Minibinder swaps against a plant serine/threonine protein kinase

An exposed strand edge offers backbone hydrogen bonds, but a binder must strip away water to make them. Here that edge lies among nonpolar side chains, serines and charges of both signs, so a partner must cover oily surface without stranding polar groups. The target is a non-specific serine/threonine protein kinase from Pentapetalae, possibly just one domain of it. All structures and binding effects below come from calculation, not experiment.

Target sequence: MSSIAISYGENGPVFCGLKSDGSHLVTCYGSNSAIIYGTPAHFPFMGLTAGDGFVCGLLVDSNQPYCWGSSRYVQMGVPQPMIKGAEYLEISAGDYHLCGLREPLTGRLRNYSLVDCWGYNMTRSYRFDGQLQSISAGSEFNCGLFSQNRTVFCWGMKLVAG

Starting binder: MREIENLKLEINSIEPKKEGDREFYEAKLTATYEDDGKEKTKNYDFDVTIEGLGDYPGLSEEELFREIYENLFKFVKKELASE

The two are predicted to dock like this:
């Protein structure tokens, strides 16, 4: 298995990984029945990430996240994108949210990056000056690593009532 | 993409810094890992800016530093695997 994600949650850990045979199909092991029985048998993924009680993968065919398991805060299935047709280079889950680094438009270089996050029944998009190489979702805040200088910028999912 | 084994990331320091109006943490870390059966060491220096830190009133310094560490660990692991 290559792209291992571990979900730590109420029903003990679940380990998920992509099969090493090049199929990009997922296998999960553990006791959380929502994750185990919800595991898609035929969806190929480029990468996996996990939160509290759920796992998400980045779909090979559409470059969109797909989530399974159970969460009070993250929608299962394909989350509603901020923009129709949005595609992602990378996804990362915190315990109660998921973020995706947006793929730039084909044939264009941009001096900014976009990150979409889903959690707490909200979708938010964040814009950063510069090129993010990678993102990481944490329990309290998310971080992005800029390509040029190993500068890390961290931010929270700011929830706005109403 | 090569497999990196036994990655250990040691915090050497996490110190608050200020340059003009910009406040950040300077995090210095040492990675020790196995590559093709040989132990290797690499040092990292990250400038970490946290926007809206006051919006996390229940977050202790220990919890903050653990969150910084966990994020940096993910970045270091990815970088080493891509070398």
């Amino acid at each position: 298995m290559s792209s291992i994600a571990i979900s730590y949650g109420e029903n003990g850990p679940v380990f998920c990984g992509l099969k090493s045979d090049g199929s990009h199909l997922v296998t999960c092991y553990g006791s959380n029945s929502a994750i185990i029985y919800g595991t898609p048998a035929h969806f190929p993924f480029m990468g996996l990430t996990a939160g509290d009680g759920f796992v998400c993968g980045l779909l090979v065919d559409s470059n969109q996240p797909y989530c399974w398991g159970s969460s009070r805060y993250v929608q299962m299935g394909v989350p509603q994108p901020m923009i129709k047709g949005a595609e992602y280079l990378e996804i990362s889950a915190g315990d109660y949210h998921l973020c995706g680094l947006r793929e730039p438009l084909t044939g264009r270089l941009r001096n900014y990056s976009l990150v979409d996050c889903w959690g707490y029944n909200m979708t938010r998009s964040y814009r950063f000056d510069g090129q993010l190489q990678s993102i990481s979702a944490g329990s309290e805040f998310n971080c992005g690593l800029f390509s040029q200088n190993r500068t890390v910028f961290c931010w929270g999912m700011k929830l706005v009532a109403g | 993409m090569r497999e990196i084994e036994n990655l250990k990331l040691e915090i050497n320091s996490i110190e608050p810094k200020k340059e003009g109006d910009r406040e950040f943490y300077e995090a210095k870390l040492t990675a020790t890992y196995e590559d093709d059966g040989k132990e290797k060491t690499k040092n990292y220096d990250f400038d970490v800016t946290i926007e809206g830190l006051g919006d996390y009133p229940g977050l202790s310094e220990e919890e903050l530093f653990r969150e910084i560490y966990e994020n940096l660990f993910k970045f270091v692991k990815k970088e080493l695997a891509s070398e």

The 83-residue binder lays its third strand along the target's Val152 to Cys154 and its first helix across the neighbouring surface. Every swap is in the binder, and every residue numbered 90 or higher is the target's. Each mutant is built from, and compared with, the best design so far.

1. Threonine 49 to tryptophan, lysine 74 to isoleucine and glutamate 79 to glutamine leave predicted binding about the same. Trp49 keeps the backbone hydrogen bonds to Val152 and Cys154 and still lies against Phe153. Ile74 trades a hydrogen bond to the Ala137 backbone for contact with Ser136, while Gln79 gives up the Arg150 salt bridge and rests on Leu145. These changes may be minor or may cancel, and the starting design stays.

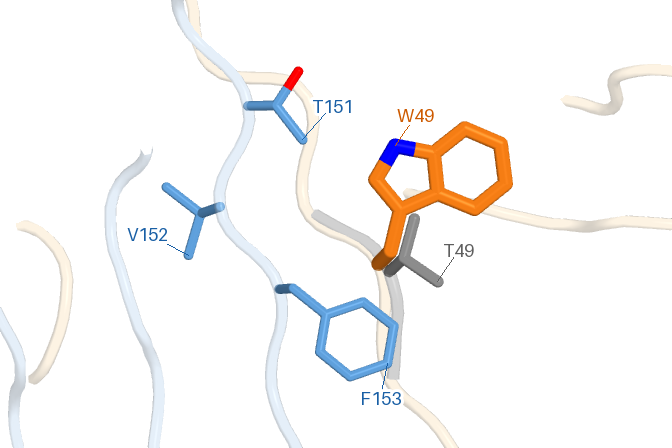
Threonine 49 to tryptophan beside target Thr151, Val152 and Phe153, with the old side chain gray, the new one orange and the target blue. In every panel, a dashed line is a polar contact in that particular model; the description keeps to bonds found in a majority of the models.

2. Glutamate 67 to isoleucine is predicted to impair binding. The helix's glutamate accepts hydrogen bonds from the target's loop backbone at Ser139, Glu140 and Phe141. Isoleucine cannot do this and touches only Phe141, which the binder's Leu64 no longer reaches. Losing this polar grip probably explains the decline.

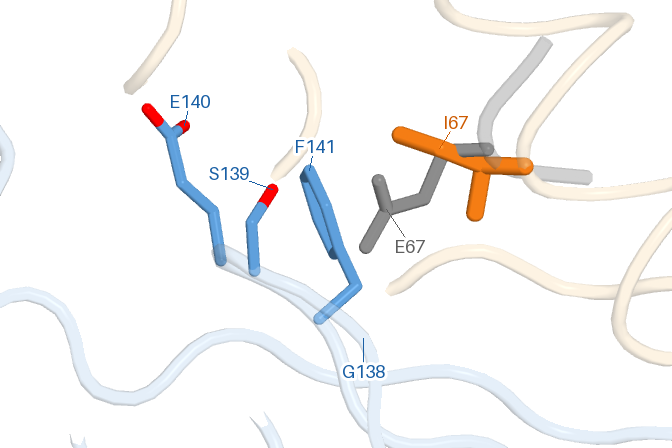
Glutamate 67 to isoleucine at the target loop from Gly138 to Phe141.

3. With phenylalanine 75 to tryptophan, the modelled interface deteriorates. Phenylalanine reaches from the helix into a patch formed by target Ser134 to Ser136, Cys143 to Leu145, and Val152. Tryptophan retains only Leu145, and the binder's Glu67 loses part of its hold on the loop. The larger ring appears not to fit.

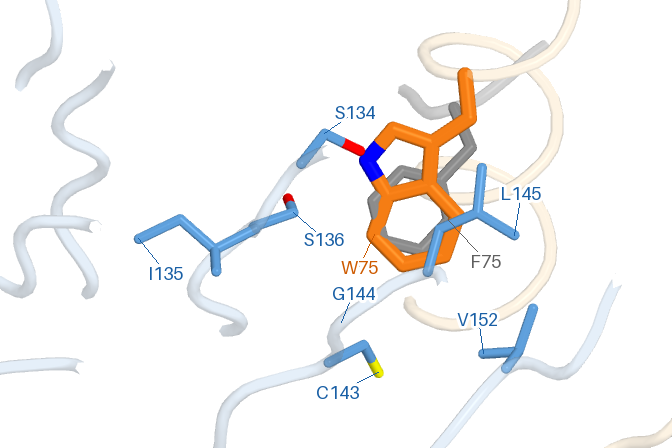
Phenylalanine 75 to tryptophan among target Ser134 to Ser136, Cys143 to Leu145, and Val152.

4. A mutant combining phenylalanine 46 to tyrosine, isoleucine 50 to arginine and glutamate 79 to leucine ranks far worse. The model cannot place it reliably, so its contacts are unknown. The swaps add a hydroxyl near Leu145 and Val152, put a charge where isoleucine covers Cys154, and remove Arg150's salt-bridge partner. Any could contribute.

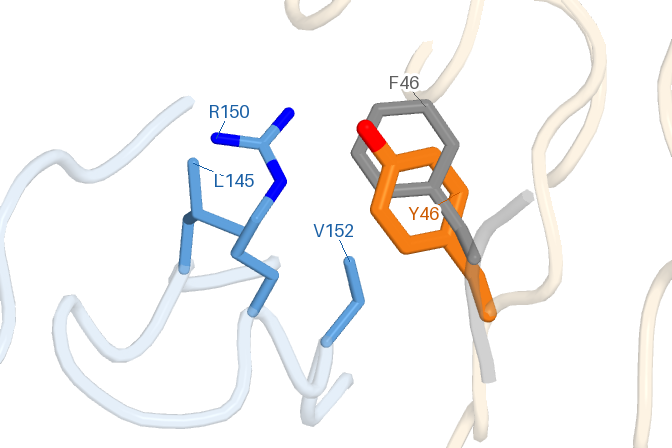
Phenylalanine 46 to tyrosine near target Leu145, Arg150 and Val152.

5. Valine 48 to tryptophan, leucine 59 to histidine and glutamate 67 to tryptophan make the design far less likely to bind, by the model. No dependable arrangement emerges. The original residues touch Val152, Glu140 and the loop backbone, respectively. Crowding by the tryptophans is plausible, as is the loss of the carboxylate, but the effects cannot be separated.

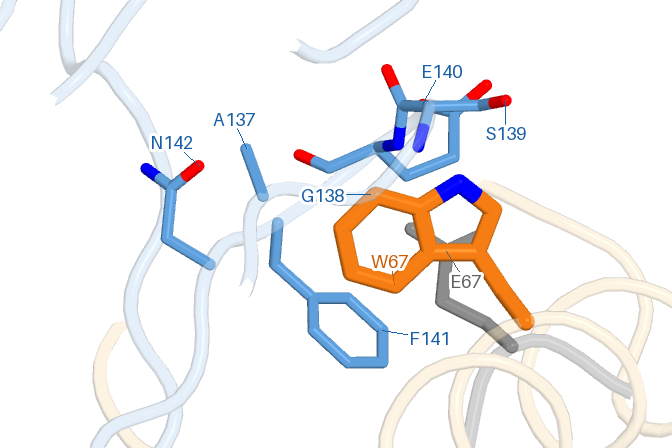
Glutamate 67 to tryptophan, overlaid on the earlier design's pose, beside target Ala137 to Asn142.

6. With aspartate 47 to serine, threonine 49 to isoleucine and lysine 78 to leucine, the modelled interface improves. Ser47 extends the strand pairing with a backbone hydrogen bond to Arg150 and touches Thr151. Ile49 keeps threonine's contacts while offering Phe153 a more nonpolar neighbour. Leu78 gives up the Glu90 salt bridge and lies against Gln133. Elsewhere, Glu51 gains a backbone bond to Gly156, although Glu67 loosens from the loop. Longer pairing may outweigh the losses, and all three swaps are carried forward.

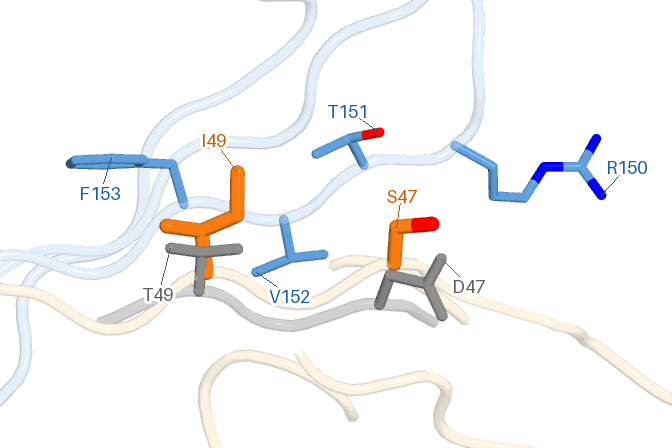
Threonine 49 to isoleucine and aspartate 47 to serine along target Arg150 to Phe153.

7. Glutamate 51 to arginine, glycine 52 to asparagine and phenylalanine 75 to asparagine are together predicted to impair binding. Contacts at 51 and 52 hardly change. Asn75, however, touches only Leu145 and Ser147, and the binder shifts, costing Asn71 its bond to the Ser136 backbone. A small amide replacing the nonpolar ring is the likeliest cause, though it is not tested alone.

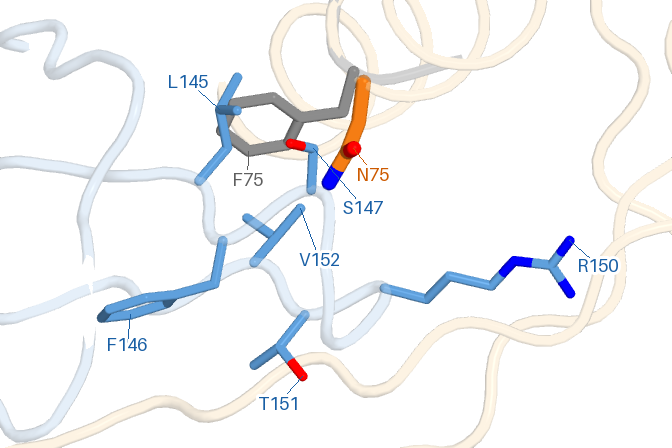
Phenylalanine 75 to asparagine, with the old binder overlaid on the new pose, near target Leu145, Ser147 and Val152.

8. Serine 47 to aspartate, glutamate 62 to aspartate and phenylalanine 75 to aspartate yield a mutant that ranks far worse. Its placement is too uncertain to read contacts. Asp47 merely restores the starting residue, and Glu62 has no lasting contact with the target. Suspicion therefore falls on Asp75, whose charge would be costly to bury beside Leu145 and Val152.

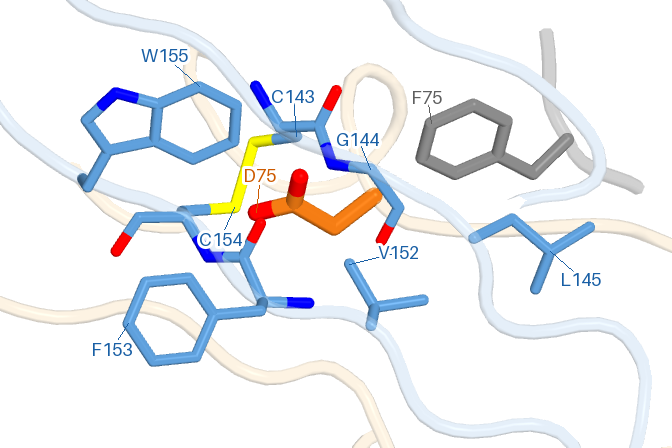
Phenylalanine 75 to aspartate, overlaid on the earlier design's pose, near target Cys143, Leu145 and Val152.

9. After glutamate 67 to threonine, isoleucine 68 to arginine and leucine 78 to isoleucine, the design is less likely to bind, by the model. Position 67 only grazes Phe141 before and after. Arg68 keeps Phe141 and Cys154 but loses Cys143, and Ile78 makes only glancing contacts around Gln133. The binder's Leu72 also leaves Val152. A charge in nonpolar surroundings and looser helix packing may both matter.

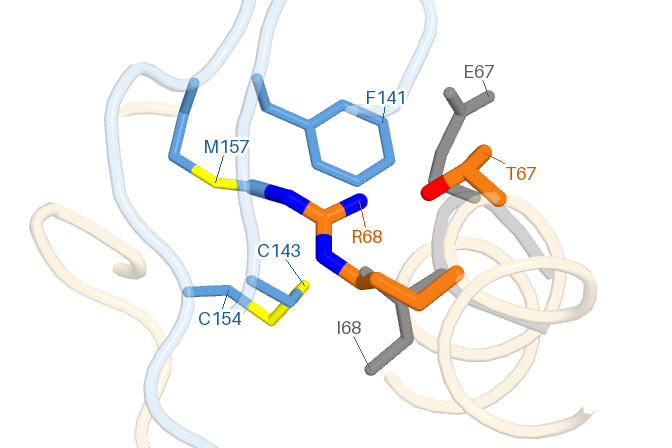
Isoleucine 68 to arginine and glutamate 67 to threonine near target Phe141, Cys143, Cys154 and Met157.

10. Phenylalanine 75 to leucine ranks about level with the best design so far and is not kept. Leucine covers much of the same patch, missing Cys143 and Gly144. The binder shifts, losing the backbone bond to Gly156 while bringing Leu59 against Glu140. This suggests that the patch needs a nonpolar group of suitable size, not necessarily a ring.

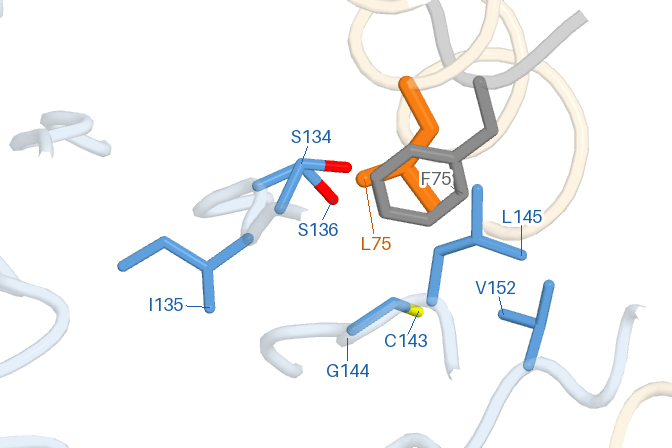
Phenylalanine 75 to leucine among target Ser134 to Ser136, Cys143 to Leu145, and Val152.

11. Isoleucine 68 to valine, asparagine 71 to tyrosine and phenylalanine 75 to histidine are predicted to impair binding severely. The model settles on no trustworthy complex. Valine shortens a side chain touching Phe141, Cys143 and Cys154, tyrosine adds bulk where asparagine bonds to Ser136, and histidine makes position 75 more polar. Their separate costs are unknown.

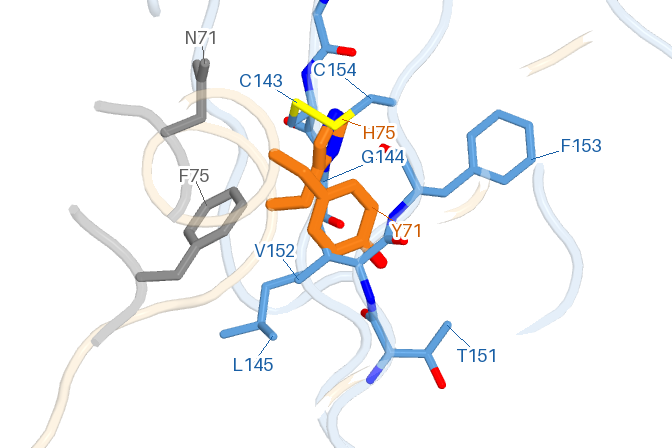
Phenylalanine 75 to histidine and asparagine 71 to tyrosine, overlaid on the earlier design's pose, near target Cys143, Leu145 and Val152.

12. Lysine 74 to histidine makes little difference to predicted binding and is not adopted. Lysine here forms a salt bridge with Glu90 and a hydrogen bond to the Ile135 backbone. Histidine bonds to Ser134 instead and still touches Ser136, so that salt bridge seems dispensable.

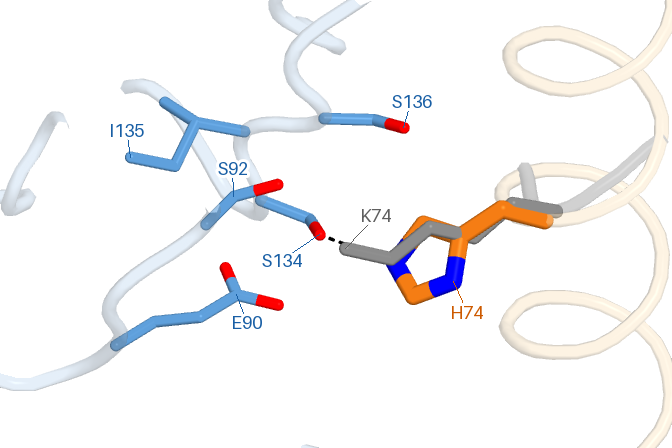
Lysine 74 to histidine near target Glu90, Ser134, Ile135 and Ser136.

13. Glutamate 51 to lysine is predicted to improve binding and is carried forward. Either residue, just past the binder's strand, lies against Phe153 and pairs with the backbone of Cys154 and Gly156. The gains are next door: Ile50 touches Leu159, and Gly52 and Leu53 form backbone bonds to Leu159 and Gly156, respectively, though Leu53 leaves Phe141. Lysine gains no salt bridge, and its own contacts do not explain the benefit.

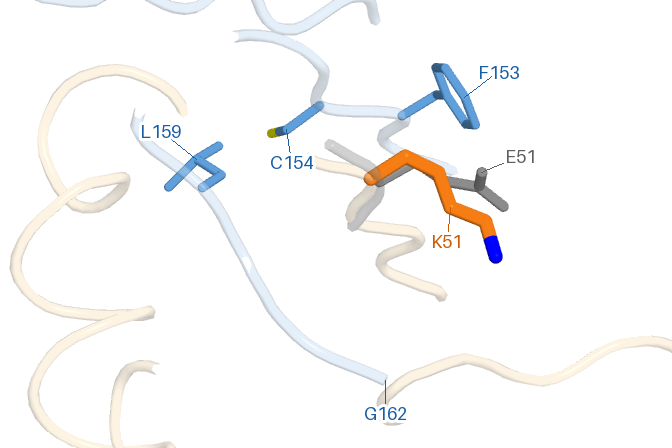
Glutamate 51 to lysine near target Phe153, Cys154, Leu159 and Gly162.

14. With glycine 52 to glutamate, glutamate 67 to aspartate and lysine 74 to arginine, the modelled interface deteriorates sharply. Glu52 bonds to the Gly156 backbone in place of Leu159, and Asp67 rests on Phe141. Arg74 exchanges the Glu90 salt bridge for hydrogen bonds to Ser136 and Ala137. The binder moves and loses the neighbouring contacts just gained, perhaps because its loop needs glycine's flexibility in this arrangement.

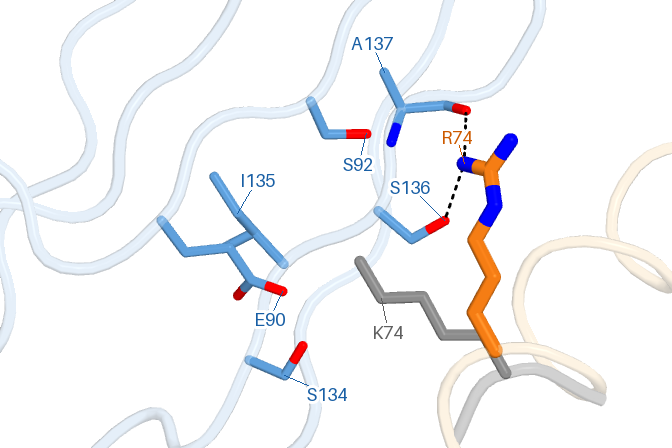
Lysine 74 to arginine near target Glu90, Ser136 and Ala137.

15. Serine 47 to proline, asparagine 71 to histidine and leucine 78 to lysine make the design more likely to bind, by the model. Proline, lacking an amide hydrogen, drops the Arg150 backbone bond but keeps the one to Val152. His71 still bonds to Ser136, adds a bond to the Phe141 backbone, and reaches Ala137 and Asn142. Where leucine only brushes the target, the restored Lys78 pairs with Glu90 and bonds to the Ile135 backbone. The binder shifts, plausibly seating its helix better. No swap earns sole credit, and all three are kept.

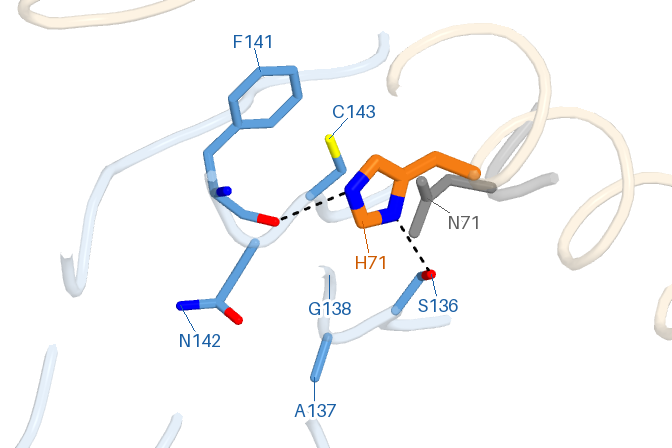
Asparagine 71 to histidine among target Ser136 to Gly138 and Phe141 to Cys143.

16. Lysine 51 to alanine, leucine 64 to tyrosine and lysine 78 to phenylalanine give a mutant that ranks far worse. Ala51 and Tyr64 keep their predecessors' contacts. Phe78 lies against Gln133 and Ser134, abandoning Glu90 and Ile135, though the binder's Lys74 takes over the salt bridge. Removing either lysine may hurt, but the contacts do not account for so large a drop.

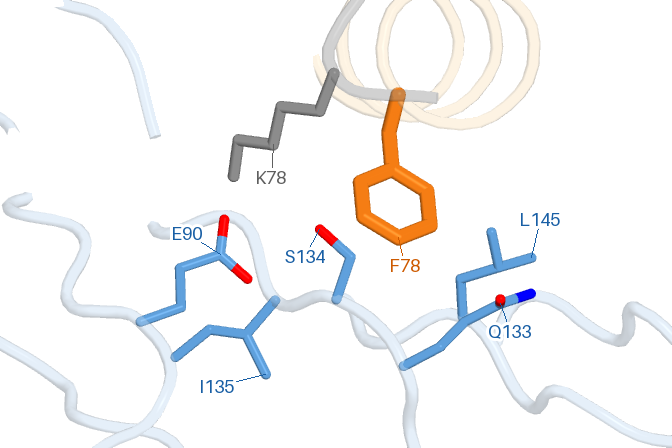
Lysine 78 to phenylalanine near target Glu90, Gln133, Ser134 and Ile135.

The best design overall is mutant 15, which ranks far better than the start and has a confidently modelled interface. It differs from the start by Pro47, Ile49, Lys51 and His71.

Final binder: MREIENLKLEINSIEPKKEGDREFYEAKLTATYEDDGKEKTKNYDFPVIIKGLGDYPGLSEEELFREIYEHLFKFVKKELASE

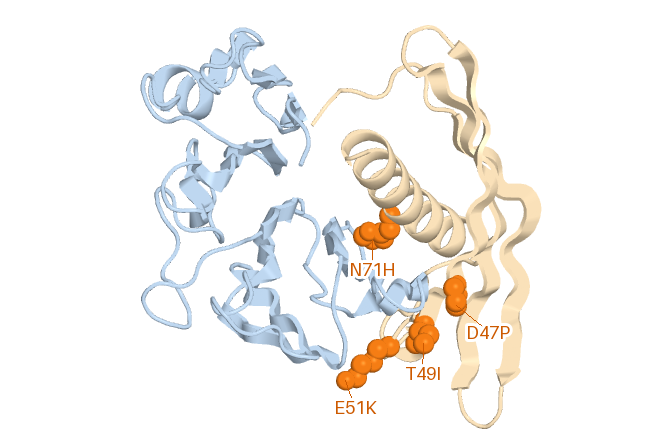
The final complex, with the target pale blue, the binder pale orange and side chains that differ from the start as orange spheres.

For this target, the predictions favor a binder strand whose positions 47, 49 and 51 pair with the backbone of Val152 and Cys154, with nonpolar side chains at 46 and 48 to 50 covering the surface. Lysine is preferred to glutamate at 51, for reasons that remain unclear.

On the helix, they favor phenylalanine or leucine at 75, over Leu145 and Val152, and polar partners around it: glutamate at 67 for the Ser139 to Phe141 backbone, histidine at 71 for Ser136 and Phe141, and lysine at 78 for Glu90. The last two are supported only jointly with Pro47, and position 74 allows some variety.

The predictions argue against tryptophan at 75 and isoleucine at 67. On the weaker evidence of combined swaps, they also discourage polar residues at 75 and arginine in the nonpolar contacts at 50 and 68.